# Side-chain replacements in a minibinder against a *Deferribacter* PatA-like domain

The starting design is an 81-residue helical minibinder that meets its target, a PatA-like N-terminal domain-containing protein from *Deferribacter*, mainly through its second and third helices and the loop between them.

Target: MVRKVEHYWKSRSYIYLLRDGEKILNATGNVISRIGDIAVRKGYITENQLRKALEIQQKAPFIRLGEILVEQGFINERQLEEIINEQIKEALQLIDNWEYCNYEEKIL

Starting design: GPSLEELADKLIEAGKSPLEILYELAVFVYDQEYEDYLHEVFDENFDKLVAAVKADDKEALRKIVKEMQEEIEKIEEELNQ

Folding the sequences together gives this model.
């Protein structure tokens, strides 16, 4: 399987999609909902658990927040996958709403 | 921990394309979900970063990242006072 980064942008809004073949592995960008907010809204973690995870990340900023949440046992891997899929769905809806946007891609 | 400048330097040394470098920088910045100042510095420079990517100009990209890192460090110093 070949990984590819897709960069979509319009005005000051941008989204990156990471693909592995046809599958989208994640979405990131300045208009994507926060993992922490989604996890609290879904009832997977409390605000106190989120705060603890953020404190850990401040001491180790290279570790992804989702990884911290799983390692601390606040969510499991299936719940993290559901959060990431919500981000992907949101990203695809935003891109679709743009109709036309700038685009660039690169095979990794 | 790694900084934006350190991350960019490592990716350039690894031979990554400008688009992959910009992507990885964005991932790092936005994974710090609640660090608004980091987001603001990155977003204020986004047009310059995209222009460097379109020009396939890693040195321009490195220079922009260095300037951003300097601004970030200045802000962080003020917050710790």
């Amino acid at each position: 399987m070949v990984r590819k980064v897709e960069h979509y942008w319009k005005s000051r809004s941008y989204i990156y999609l990471l693909r592995d073949g046809e599958k989208i592995l994640n979405a990131t960008g300045n208009v994507i909902s926060r993992i922490g907010d989604i996890a609290v809204r879904k009832g997977y973690i409390t605000e106190n658990q989120l705060r603890k995870a953020l404190e850990i990340q401040q001491k180790a900023p290279f570790i992804r927040l989702g990884e911290i949440l799983v390692e601390q046992g606040f969510i499991n891997e299936r719940q993290l996958e559901e959060i990431i899929n919500e981000q992907i769905k949101e990203a695809l809806q935003l891109i679709d709403n743009w109709e036309y946007c700038n685009y660039e891609e690169k095979i990794l | 921990g790694p900084s934006l400048e350190e991350l960019a330097d490592k990716l350039i040394e690894a031979g990554k394309s400008p688009l992959e470098i910009l992507y990885e920088l964005a991932v790092f910045v936005y994974d710090q979900e609640y660090e608004d100042y980091l987001h603001e510095v990155f977003d204020e420079n986004f047009d310059k970063l995209v222009a460097a990517v379109k020009a396939d100009d890693k040195e321009a990209l490195r220079k922009i990242v260095k300037e951003m890192q300097e601004e970030i460090e200045k802000i962080e110093e003020e917050l710790n006072q």

These helices lie against target strands bearing Trp9, Tyr14 and Tyr16. Binder Asp31 and the following loop reach a helix-and-loop region around target Arg34, Gln57 and Arg64.

Structures and outcomes alike are in silico predictions from a model of the interface, not measurements. Each candidate is made from, and compared with, the template, meaning the best design so far.

## 1. p.Glu35Ser

The candidate ranks worse. Binder Glu35, in the loop, only grazes target Gln58, and serine makes no lasting contact. Neighbouring binder Tyr34 loses its hydrogen bond to the target Asp37 backbone, so the cost may be indirect.

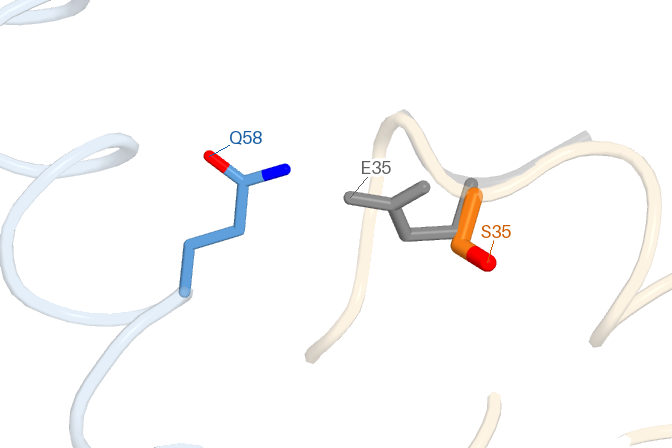
p.Glu35Ser near target Gln58, with the old side chain gray, the new one orange and target residues blue. Dashes in these pictures mark polar contacts in a single prediction; the text follows the consensus of the predictions, so the two can differ.

## 2. p.Glu33Met

This replacement is predicted to weaken binding greatly. In the loop, binder Glu33 hydrogen-bonds to the backbone of target Ile35 and Gly36, an arrangement well suited to a carboxylate. Methionine cannot reproduce it, and the model finds no reliable placement for the binder.

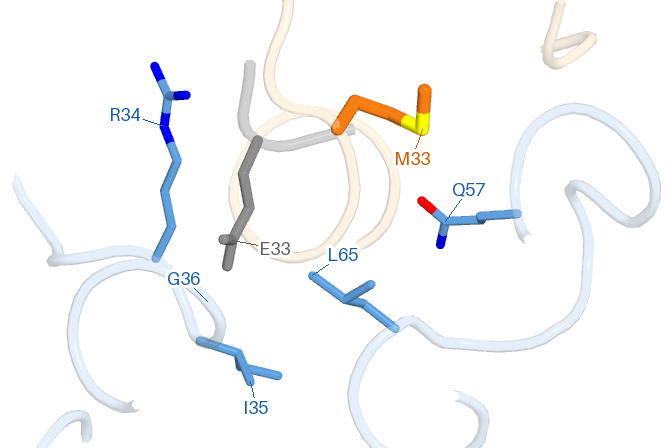
p.Glu33Met with target Arg34, Ile35, Gly36, Gln57 and Leu65.

## 3. p.His39Gln and p.Phe46His

The pair comes out ahead in the prediction and becomes the template. In helix 3, binder Phe46 rests against target His7, Trp9 and Tyr14. Histidine keeps only the Tyr14 contact, but its polar ring adds a hydrogen bond to target Tyr16. Binder Gln39 brushes target Arg34, where His39 had no steady partner. The new bond may help, although neither replacement is tested alone.

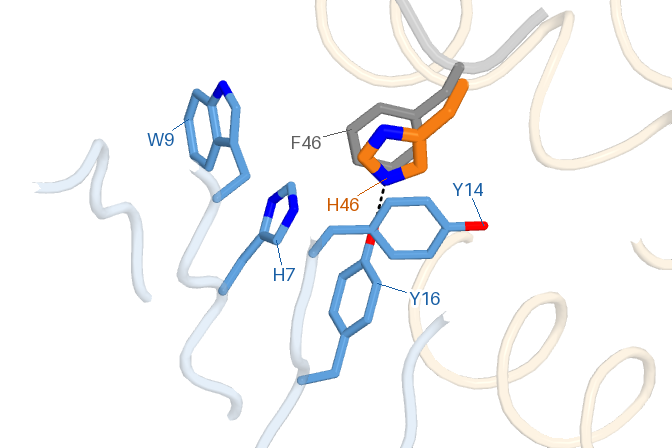
p.Phe46His with target His7, Trp9, Tyr14 and Tyr16.

## 4. p.Glu24Asp and p.Asp31Trp

The candidate underperforms in silico. In helix 2, shortening binder Glu24 removes a salt bridge to target Arg64. Tryptophan at 31 still touches Arg64 but gives up the aspartate's hydrogen bonds to target Gln57 and the Leu65 backbone. Either loss could be responsible.

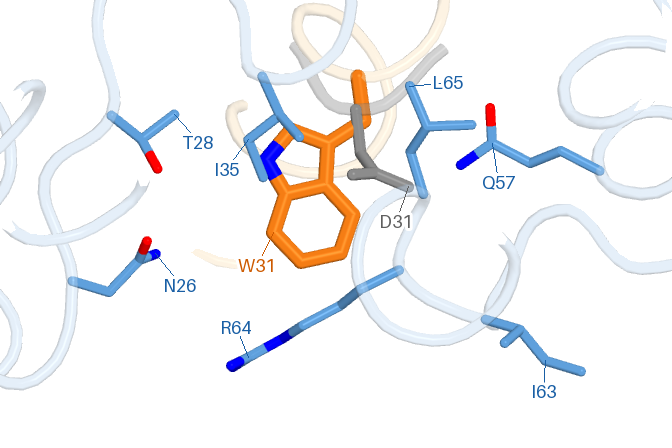
p.Asp31Trp with target residues including Gln57, Arg64 and Leu65.

## 5. p.Val27Ile

The replacement is predicted to be deleterious. Both side chains sit in helix 2 against target Thr28 and Arg64, so the contacts do not explain the result. There may be little room for an extra carbon.

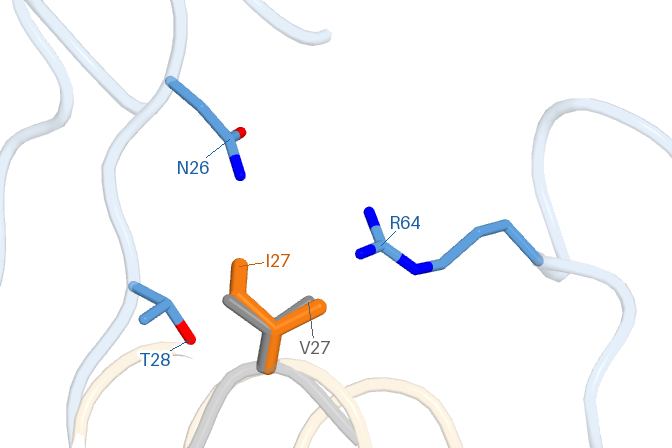
p.Val27Ile with target Asn26, Thr28 and Arg64.

## 6. p.Pro2Ala and p.Phe28Arg

Together these come out behind in the prediction. Near the binder's N-terminus, Ala2 keeps the proline's contact with target Pro61 and adds Phe62. In helix 2, Arg28 trades aromatic packing against target Phe62 for a hydrogen bond to the Pro61 backbone. That may be a poor exchange, but the two effects are not separated.

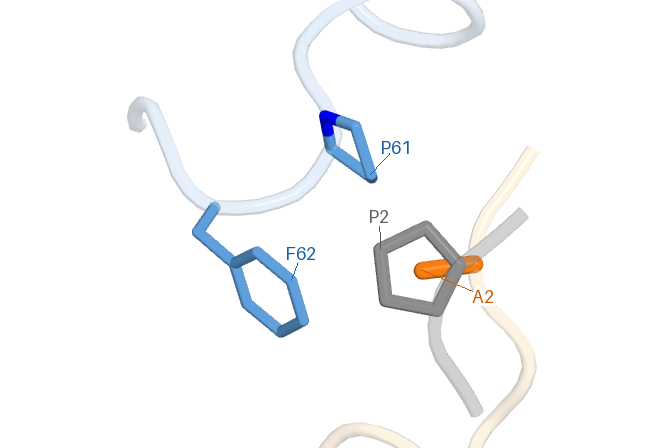
p.Pro2Ala with target Pro61 and Phe62.

## 7. p.Glu20Gln and p.Glu33Pro

This combination ranks worse. Binder residue 20, in helix 2, touches target Leu108 either way. Pro33 keeps a main-chain hydrogen bond to target Arg34 and removes a like charge near target Asp37, but loses the bonds to the Ile35 and Gly36 backbone. As with methionine, that loss is the likely cause.

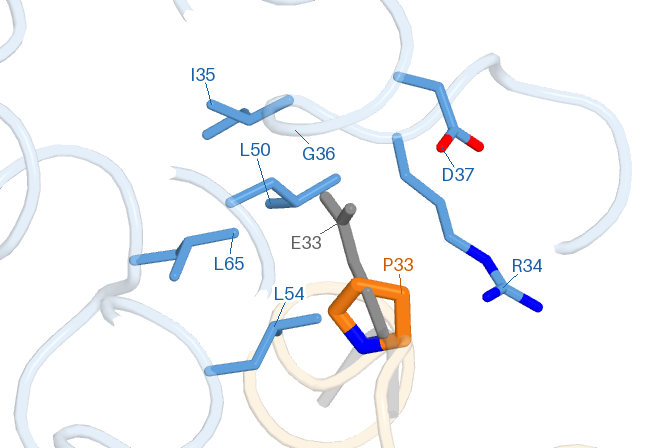
p.Glu33Pro with target residues including Arg34, Ile35, Gly36 and Asp37.

## 8. p.Tyr34Gly

The candidate outperforms the template in silico and replaces it. Binder Tyr34 lies against target Leu54 and Gln58, whereas glycine only skims Leu54. The contacts do not explain the gain; glycine may let the loop adopt a less strained backbone.

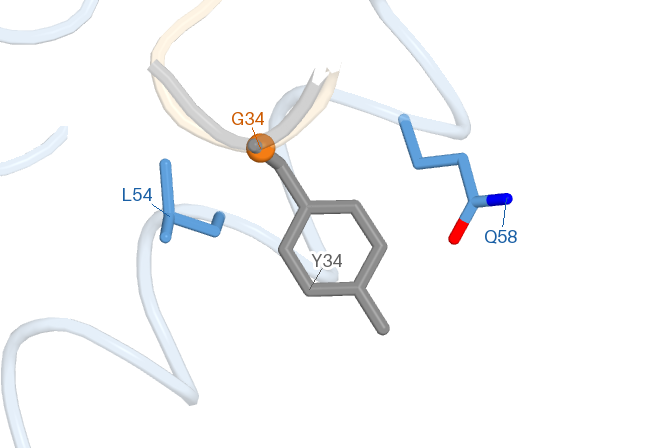
p.Tyr34Gly with target Leu54 and Gln58.

## 9. p.Val27Ala and p.Tyr30Thr

The pair is predicted to be neutral and is not retained. Binder residue 27 touches the target only lightly, before and after. Further along helix 2, Thr30 gives up the tyrosine's hydrogen bond to target Tyr14 and its packing against Tyr14, Gly29 and Asn30, but bonds to target Thr28. Binder Gln39 now bonds to Tyr14, which may compensate.

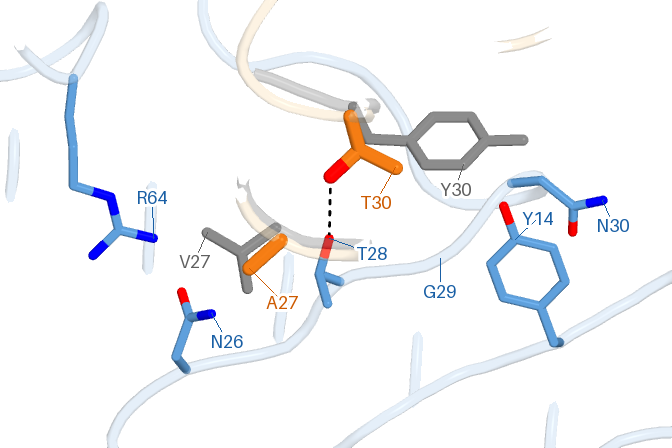
p.Tyr30Thr and p.Val27Ala with target residues including Tyr14, Thr28, Asn30 and Arg64.

## 10. p.Gln39Met

The ranking is essentially unchanged, and the template stands. Methionine rests more fully against target Arg34 than glutamine does, while binder Asp43 loses its packing against target Tyr14. These changes may offset each other.

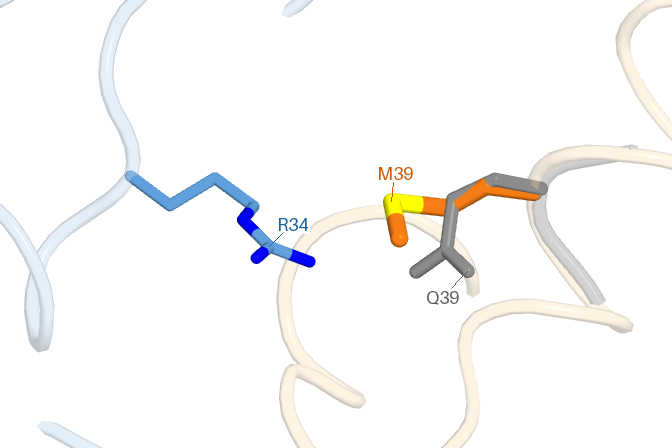
p.Gln39Met with target Arg34.

## 11. p.Ala26Pro

This candidate falls far behind in the prediction. Proline still touches target Tyr16, as alanine does, but it lacks the amide hydrogen that a mid-helix position needs. Distortion of helix 2 would explain why binder Ser17 parts from target Lys106, and binder Leu19 from target Val5 and Glu104.

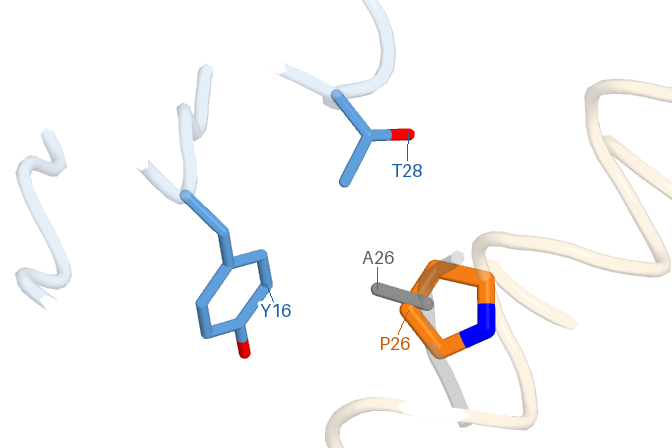
p.Ala26Pro with target Tyr16 and Thr28.

## 12. p.Gln32Asn

Predicted binding is about the same, so Gln32 stays. The shorter amide preserves this loop residue's hydrogen bond to the target Pro61 backbone and also leans on that proline. Either length appears adequate.

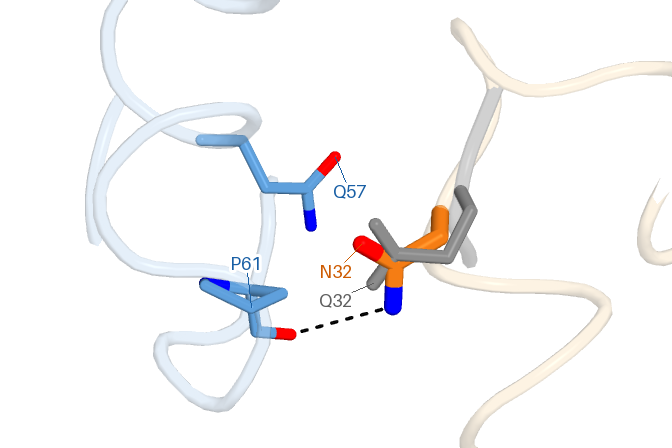
p.Gln32Asn with target Gln57 and Pro61.

## 13. p.Tyr23Phe and p.Asp31Glu

The candidate ranks far worse. In helix 2, binder Phe23 keeps the ring contacts with target Val5, Tyr16 and Leu18 but lacks the hydroxyl that bonds to target Asn26. Binder Glu31 gains a salt bridge to target Arg64, yet loses the side-chain bonds to target Gln57 and the Leu65 backbone. Charge alone seems insufficient, though either replacement could carry the penalty.

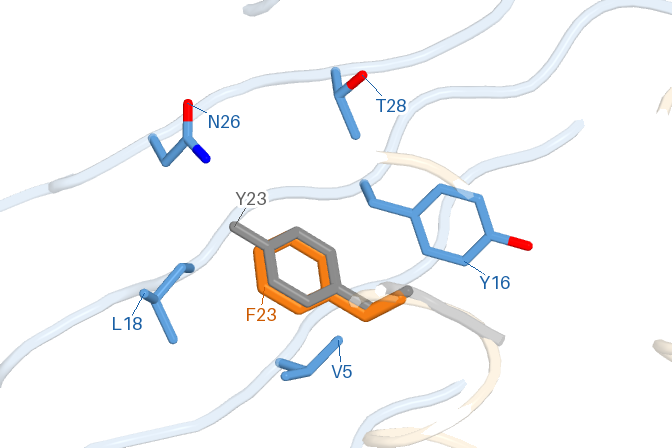
p.Tyr23Phe with target Val5, Tyr16, Leu18, Asn26 and Thr28.

## 14. p.Asp43Glu

The replacement is neutral in silico and is not carried forward. In helix 3, glutamate loses the aspartate's hydrogen bond to target Tyr14, but stays against the ring and reaches target Asn30. That bond appears dispensable.

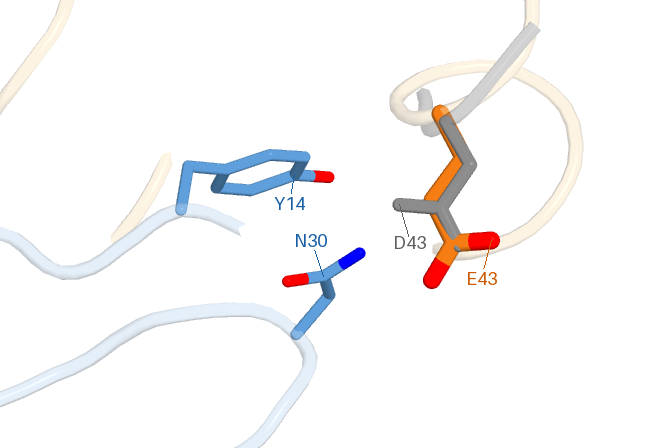
p.Asp43Glu with target Tyr14 and Asn30.

## 15. p.Asp31Leu

Leucine is predicted to be strongly deleterious. It resembles aspartate in shape and keeps both the main-chain bond to target Gln57 and the contact with target Arg64. It cannot form the side-chain hydrogen bonds to Gln57 and the Leu65 backbone. Made alone, this replacement points to those bonds as an anchor.

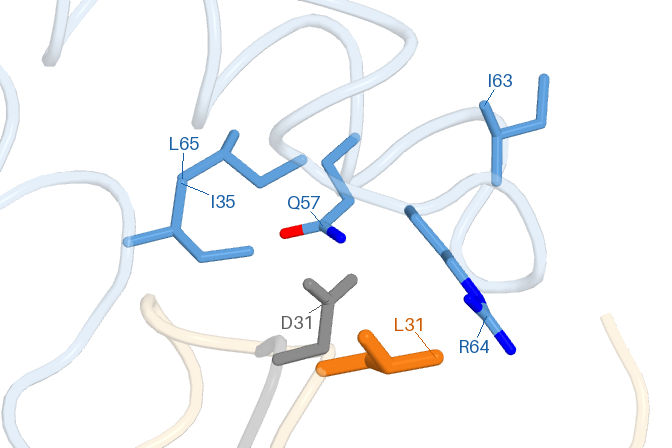
p.Asp31Leu with target Ile35, Gln57, Ile63, Arg64 and Leu65.

## 16. p.Gln32Pro

The candidate underperforms in the prediction. Unlike glutamine or asparagine, proline offers no hydrogen bond to the target Pro61 backbone, and it merely brushes target Arg34 and Gln57. Binder Asp31 also loses its main-chain bond to Gln57, suggesting a disturbed loop.

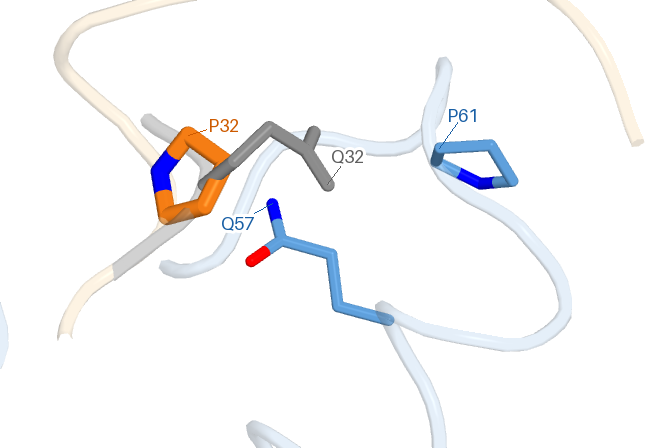
p.Gln32Pro with target Gln57 and Pro61.

## Final design and the target's preferences

The best design is candidate 8, carrying p.Tyr34Gly, p.His39Gln and p.Phe46His. It ranks far better than the start, and its interface is predicted with confidence.

Final design: GPSLEELADKLIEAGKSPLEILYELAVFVYDQEGEDYLQEVFDENHDKLVAAVKADDKEALRKIVKEMQEEIEKIEEELNQ

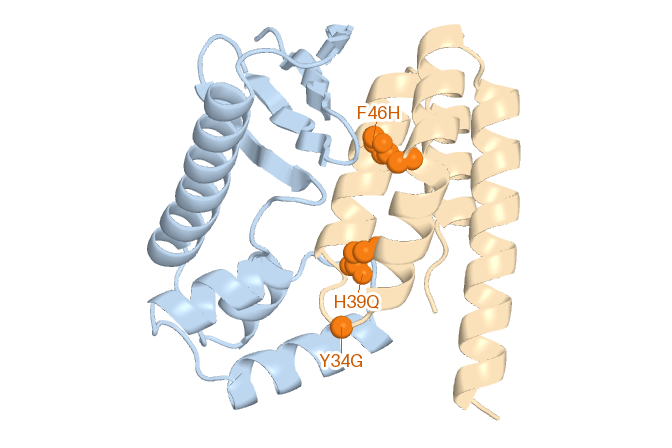
The final complex, with the target pale blue, the binder pale orange and side chains that differ from the start as orange spheres.

The predictions favor precise polar contacts with the target's backbone: aspartate at binder position 31 for target Leu65 (and the Gln57 side chain), an amide at 32 for target Pro61, and glutamate at 33 for target Ile35 and Gly36. Glycine is preferred to tyrosine at binder position 34, and glutamate to serine at 35.

Against the target's strands, the predictions favor an unbroken helix 2, with alanine at 26 and nothing larger than valine at 27. Binder Tyr23 and His46 offer rings that also hydrogen-bond, while Phe28 meets target Phe62; support for these three comes only from paired replacements. Binder positions 39 and 43 tolerate the alternatives tried, as does 30 alongside Ala27. The changes to avoid are proline at 26 or 32 and any side chain that forfeits the hydrogen bonds at 31 or 33.